Substitutions in a nanobody against a Planctomycetaceae ABC transporter

The target was an ABC transporter from Planctomycetaceae, possibly just one domain of it: MKFQLVLQFNGAVISDYDSLVDLESVLIDQIQVDGKTIVDGHDFGSSEMNLFMTVDDPAKVLSQIRTQIEHPLMNRFKAGYRPVSEDGFHAIWPESLHEFSIK

The binder began as this nanobody: DVQLVESGGGLVQPGGSLRLSCAYSGSSYSFIAMDWYRQAPGKERELVAGIVIAYGAGADSTNYADSVKGRFTISRDSAKNTVYLQMNSLKPEDTAVYYCNAYFLKDDDLYDYWGQGTQVTVSS

Predicted starting complex, target first:
Amino acid sequence: MKFQLVLQFNGAVISDYDSLVDLESVLIDQIQVDGKTIVDGHDFGSSEMNLFMTVDDPAKVLSQIRTQIEHPLMNRFKAGYRPVSEDGFHAIWPESLHEFSIK
Amino acid sequence: DVQLVESGGGLVQPGGSLRLSCAYSGSSYSFIAMDWYRQAPGKERELVAGIVIAYGAGADSTNYADSVKGRFTISRDSAKNTVYLQMNSLKPEDTAVYYCNAYFLKDDDLYDYWGQGTQVTVSS
Repeated sequence: MKFQLVLQFNGAVISDYDSLVDLESVLIDQIQVDGKTIVDGHDFGSSEMNLFMTVDDPAKVLSQIRTQIEHPLMNRFKAGYRPVSEDGFHAIWPESLHEFSIK
Repeated sequence: DVQLVESGGGLVQPGGSLRLSCAYSGSSYSFIAMDWYRQAPGKERELVAGIVIAYGAGADSTNYADSVKGRFTISRDSAKNTVYLQMNSLKPEDTAVYYCNAYFLKDDDLYDYWGQGTQVTVSS
């Protein structure tokens, strides 16, 4: 089963669009090479920015990202996932996060 | 509201040690992560070290800039709501203003706060 994993950044936390695009490139170079993860791109909403990935195991891939990637934006996001066939997201990180949605 | 109190900067000789502290308060917020940054005169602010709090069975995650690996250690004391940066084997190139940047979750929103900075000067 394939899932959509989303990393969401608060607009106030990200002052530089180029930094988000740089992180996307790092994820392509270091995570997408596993052959199971596709970095699908990003969007820019009214007060948030989202990075989209298609993954087999959201928890495992998120753990890989959090432990393997060295980048200024690490630990500056919320994360959620959903089965690609469904609309509702499940919050996954930070551990205390109750709900996740894309606006 | 969250308050950050930084301390521990000062003047030290090369090879010396300092421990920086960043204490936070705010009972309605979940502490998520803290980064230490530094900025030397005429330089851009750079990430030095970071810590992400583990609330489950795992250990906290830490990361370091290559220039400080093996010399600096980030840690926390949850009872004191304080994150430390232990700086050993200090070099003149470590001279900078050091800032803590803390992240909190409240009502499913992520907020960050910056300290005022503390000067570290490494000079003979």

The target site combined helix residues such as R66 and T67, strand residues N10, F77, K78 and W93, and loops bearing V13, I14, P72, N75, R76 and much of P94 to E99. Numbering runs sequentially along each chain, with no antibody scheme. Every structure and binding effect described here was predicted by computation, and none was measured. Each design was built on and compared with the best so far, the parent sequence.

1. The first design combined Y55W in CDR2 with D109S in CDR3. The starting nanobody could not be placed reliably on the target, so neither original residue had known partners. Computed binding went down. The placement stayed uncertain, leaving no contacts to explain the effect of the larger ring and lost charge.

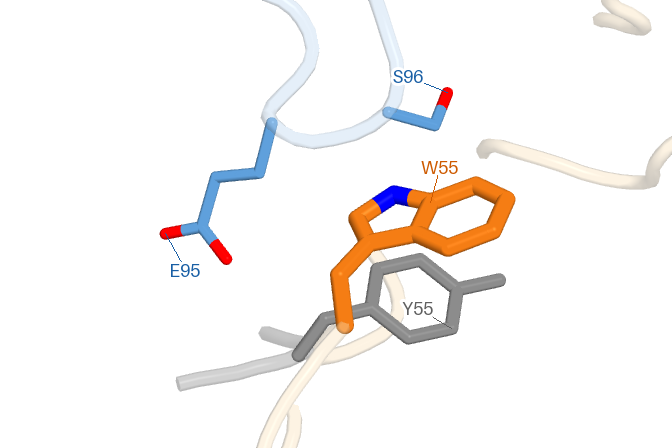
Y55W is shown with target E95 and S96, the old side chain in gray, the new one in orange and target residues in blue. Only one of the repeated predictions is pictured each time, with dashes for its possible hydrogen bonds; some don't hold up in repeat predictions, and the text doesn't count them.

2. Next, I32K in CDR1 and Y103Q in CDR3 replaced two largely hydrophobic side chains, neither with established contacts. The pair was predicted to impair binding. No dependable complex emerged, and the effects of the charged lysine and polar glutamine could not be separated.

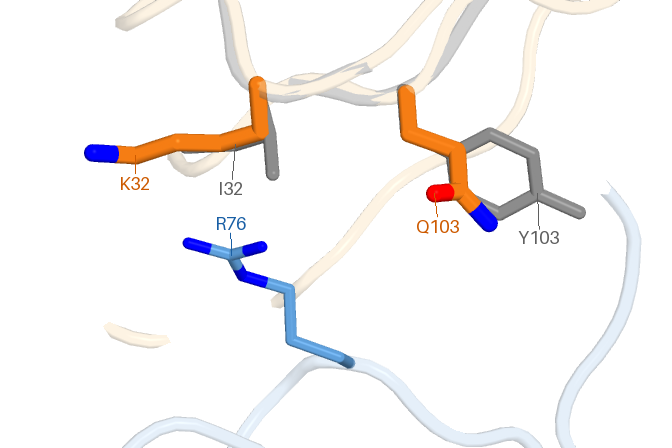
I32K and Y103Q are shown with target R76, the old binder laid onto the new pose.

3. D108H exchanged a CDR3 carboxylate, its partners unknown, for an imidazole ring. Computed binding fell. Aspartate was thus preferred to histidine here, although the uncertain structure offered no reason.

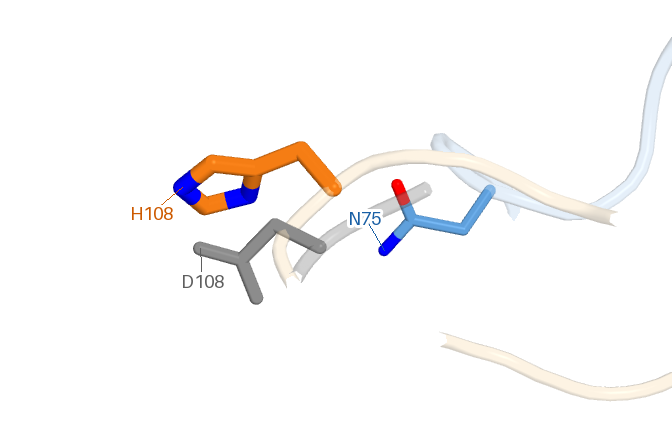
D108H appears with target N75, the old binder superimposed on the new pose.

4. G56L put a branched side chain on a flexible CDR2 glycine with no assigned contacts. Predicted binding was essentially unchanged. The nanobody still had no settled position, and the substitution was dropped.

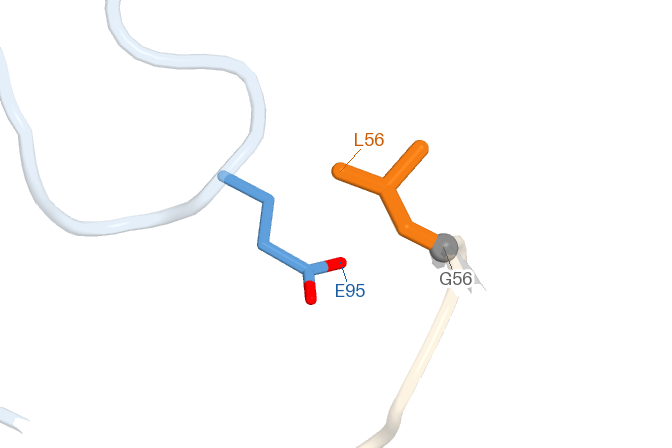
G56L is drawn with target E95.

5. Two tyrosines without defined partners changed together, through Y55E in CDR2 and Y103F in CDR3. Computed binding stayed about level, and the parent sequence stood. Contacts could be read, however: F103 rested against target N75 and R76, and E55 against target E95. Repulsion between the glutamates may have offset useful packing by the phenylalanine.

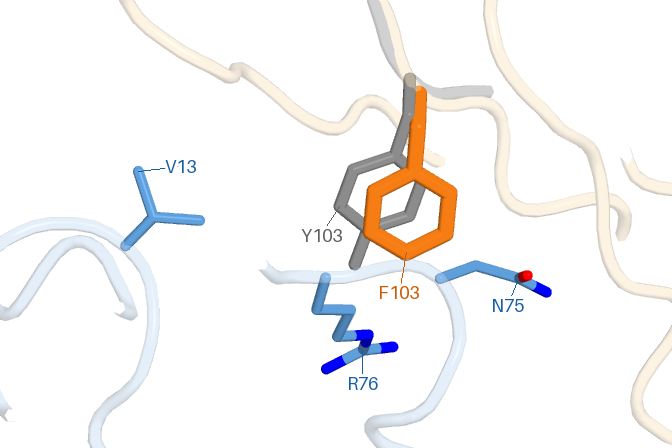
Y103F is shown with target V13, N75 and R76.

6. Y103P replaced the same CDR3 tyrosine, still unplaced in the parent sequence, with proline. This was predicted to impair binding. There were no trustworthy contacts to interpret, but losing the ring and constraining the backbone could both have mattered.

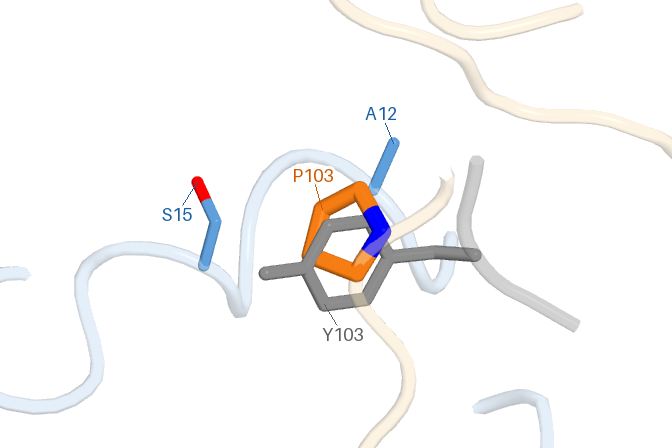
Y103P appears with target A12 and S15, the old binder laid onto the new pose.

7. Within CDR3, D108E lengthened an acidic side chain and L110T made a hydrophobic one smaller and more polar. Neither original had known contacts. Computed binding dropped, and the modelled complex was too doubtful to say why.

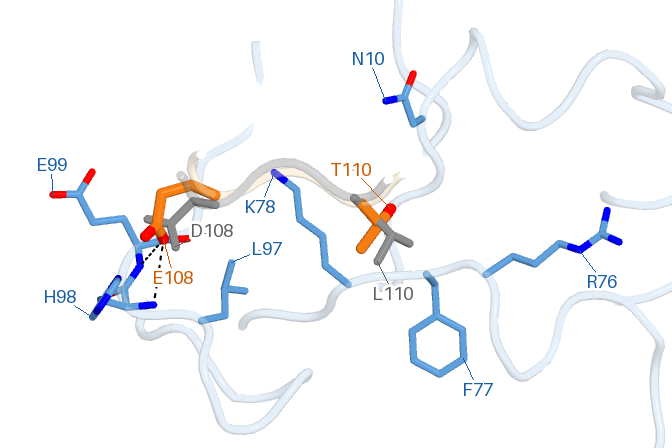
D108E and L110T are drawn with target N10, R76, F77, K78, L97, H98 and E99.

8. N101G and D108G removed two CDR3 side chains whose partners were undetermined. The prediction was for weaker binding. Again the structure gave no explanation, though two glycines might have made the loop too flexible.

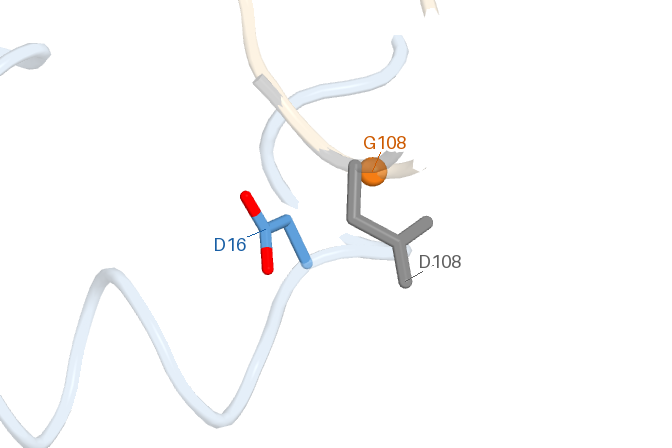
D108G is shown with target D16, the old binder overlaid on the new pose.

9. Y103F returned, this time with Y111Q, so both substitutions replaced CDR3 tyrosines lacking assigned contacts. Computed binding went up, and this design became the parent sequence. F103 lay against target R76, while Q111 grazed target N10. A phenyl ring can pack well along arginine, but Y103F had brought no net gain beside Y55E, so either substitution or both could have been responsible.

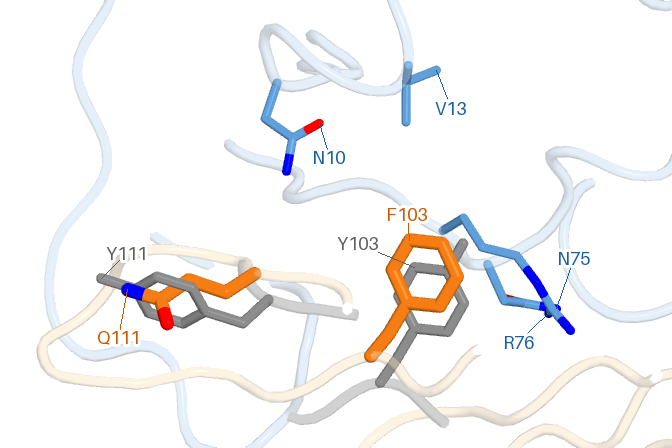
Y103F and Y111Q appear with target N10, V13, N75 and R76.

10. F103D and D108W came next, both in CDR3. F103 had leaned on target R76. D108 had nestled against target L97 and H98, hydrogen bonding to the H98 side chain, to the backbone of H98 and E99, and through its own backbone to K78, despite the nearby negative charge of E99. Computed binding went down sharply, and the nanobody lost its defined placement. Tryptophan probably could not reproduce the carboxylate's hydrogen bonds, and aspartate at 103 gave up the ring, though neither change was tested alone.

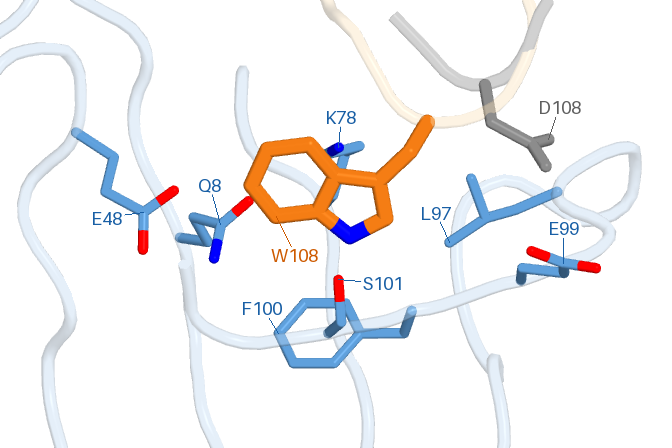
D108W is laid onto the earlier pose, with target residues including K78, L97 and E99.

11. D35E lengthened the CDR1 residue that formed a salt bridge with target R76, while D112L replaced a CDR3 aspartate that only brushed target A12. Together they were predicted to impair binding severely. No reliable complex remained. Glutamate kept the charge, so the salt bridge may have needed aspartate's shorter reach, but the leucine could also have done the damage.

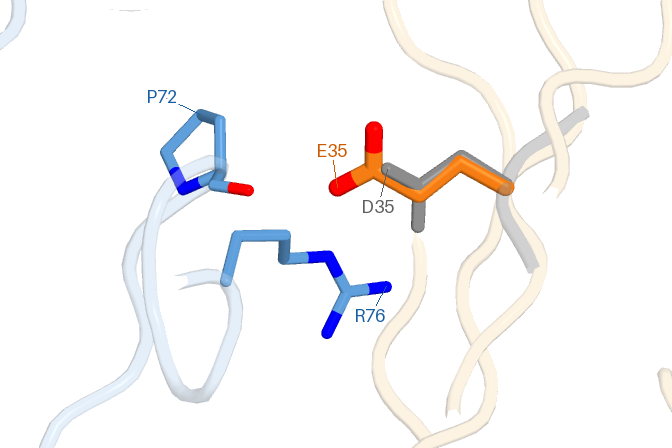
D35E is laid onto the earlier pose, with target P72 and R76.

12. In CDR2, V52A trimmed a valine that touched target N75 and W93, and A54L enlarged an alanine with no consistent partner. Computed binding rose, and both substitutions were carried forward. A52 kept the contact with N75, and L54 reached target R66. Between them, binder I53 gained a backbone hydrogen bond to R66 and packing against W93. Redistributing bulk may have let the loop settle against the target's helix.

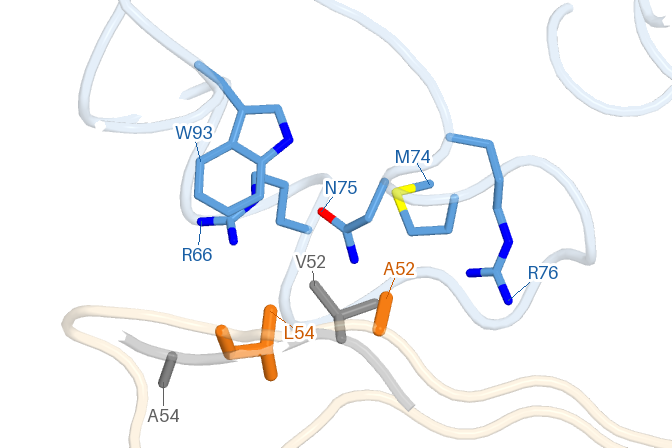
V52A and A54L are shown with target R66, M74, N75, R76 and W93.

13. I53W then placed a large indole at that CDR2 position, where isoleucine had contacted target R66 and W93. It was predicted to improve binding and joined the parent sequence. W53 only skimmed those two residues, so its own contacts did not explain the gain. Binder framework residue N63 newly met target P72, which suggested a benefit elsewhere in the interface.

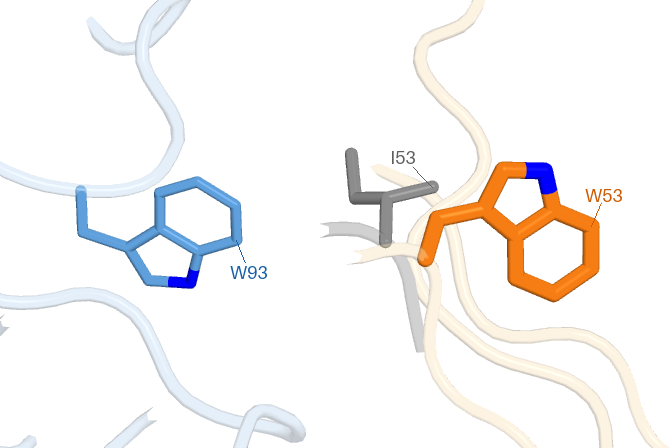
I53W is drawn with target W93.

14. A57L in CDR2 was paired with Q111Y, which restored the original CDR3 tyrosine. A57 had lightly touched target R66 and T67, and Q111 had just reached target V13. Computed binding fell steeply, and the complex could no longer be modelled with confidence. Both substitutions added bulk where contact had been slight, but this design alone could not assign the blame.

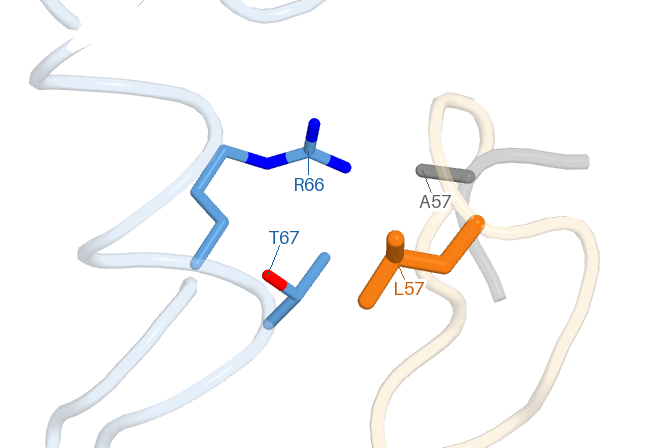
A57L is laid onto the earlier pose, with target R66 and T67.

15. A57L was tried again, now with F104V in CDR3. The alanine had been at the fringe of target R66 and T67, and F104 had no persistent target contact. Computed binding went up, giving a new parent sequence. L57 packed against T67, V104 likewise found no steady partner, and binder D109 gained a hydrogen bond to target N10. Leucine may have suited the threonine's methyl group, or valine may have helped CDR3 settle. Since leucine was acceptable here, Q111Y became the likelier cause of the previous loss.

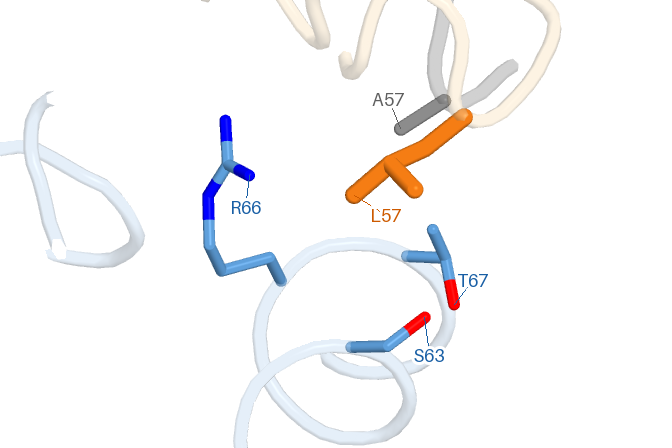
A57L appears with target S63, R66 and T67.

16. I32V shortened a CDR1 side chain lying on target W93 and P94, while Q111Y again replaced the CDR3 glutamine at the edge of target V13. A large drop in computed binding followed. The nanobody shifted: V32 retained only P94, and Y111 made glancing contact with target N10 and V13. Binder D35 traded its salt bridge with target R76 for a hydrogen bond to N75, and binder A33 also moved from R76 to N75. Binder A52 lost N75, while L54 picked up W93. The new contacts apparently did not repay the lost ones. Tyrosine at 111 was again suspect, though the shorter valine may have contributed.

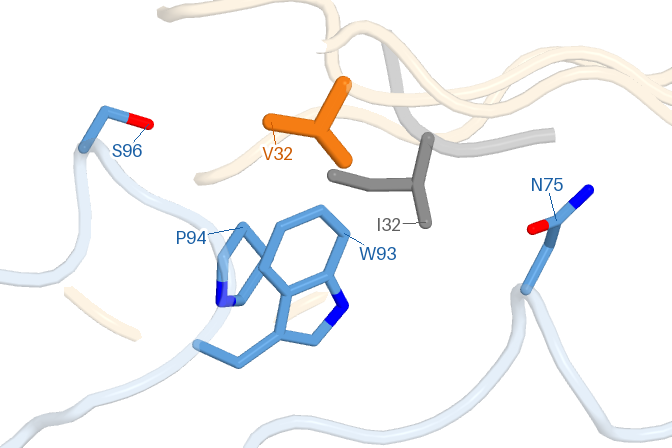
I32V is shown with target N75, W93, P94 and S96.

17. W53Y and L54Y put adjacent tyrosines into CDR2. In the parent sequence, the backbone of W53 now hydrogen bonded to target R66, and L54 sat against target T67. The pair was predicted to impair binding greatly. Y53 had no lasting contact, and Y54 scarcely reached R66. Binder I32, L57 and F103 also lost their packing on target W93, T67 and I14, respectively, so a poor fit in CDR2 seemed to disturb all three loops.

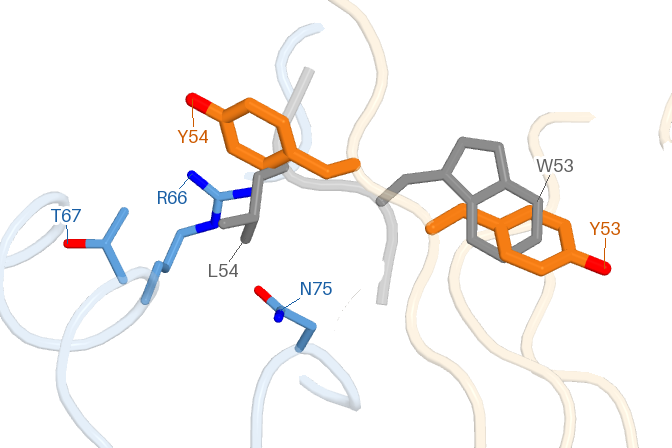
W53Y and L54Y are drawn with target R66, T67 and N75.

The best overall was design 15, carrying V52A, I53W, A54L, A57L, Y103F, F104V and Y111Q. Its computed binding was far better than the starting nanobody's, and its interface was predicted with moderate confidence.

Its sequence was: DVQLVESGGGLVQPGGSLRLSCAYSGSSYSFIAMDWYRQAPGKERELVAGIAWLYGLGADSTNYADSVKGRFTISRDSAKNTVYLQMNSLKPEDTAVYYCNAFVLKDDDLQDYWGQGTQVTVSS

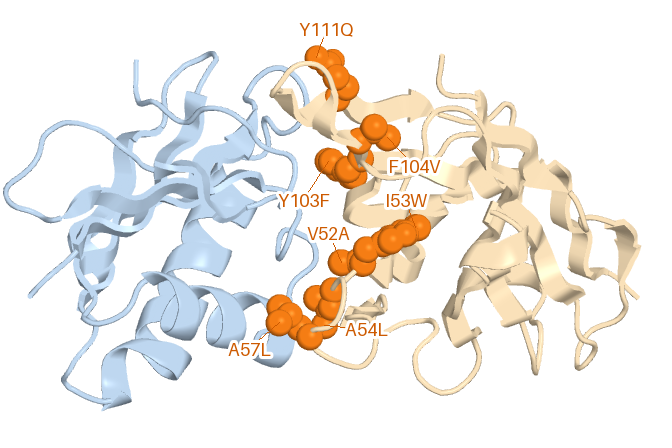
The whole final complex is shown with the target pale blue, the binder pale orange and side chains that differ from the start as orange spheres.

Against this target, the predictions favored surrounding R76 with a salt bridge from binder D35 and nonpolar packing from A33, F103 and L110, with the F103 ring also reaching target V13 and I14. They favored hydrophobic cover for target W93, P94 and L97, shared among binder I32, Y55 and L105. In CDR3, aspartates served as polar anchors, D108 bonding to target K78, H98 and E99, and D109 to target N10. In CDR2, the preferred combination was a small residue at 52, tryptophan at 53, and leucines at 54 and 57 against target T67, while framework L47 and N63 met target P72.

The predictions disfavored replacing binder D108 and putting proline at 103. On the less certain evidence of paired substitutions, they also argued against polar residues at 103, a longer acid at 35, a shorter or charged side chain at 32, tyrosines at 53 and 54 together, and tyrosine in place of glutamine at 111.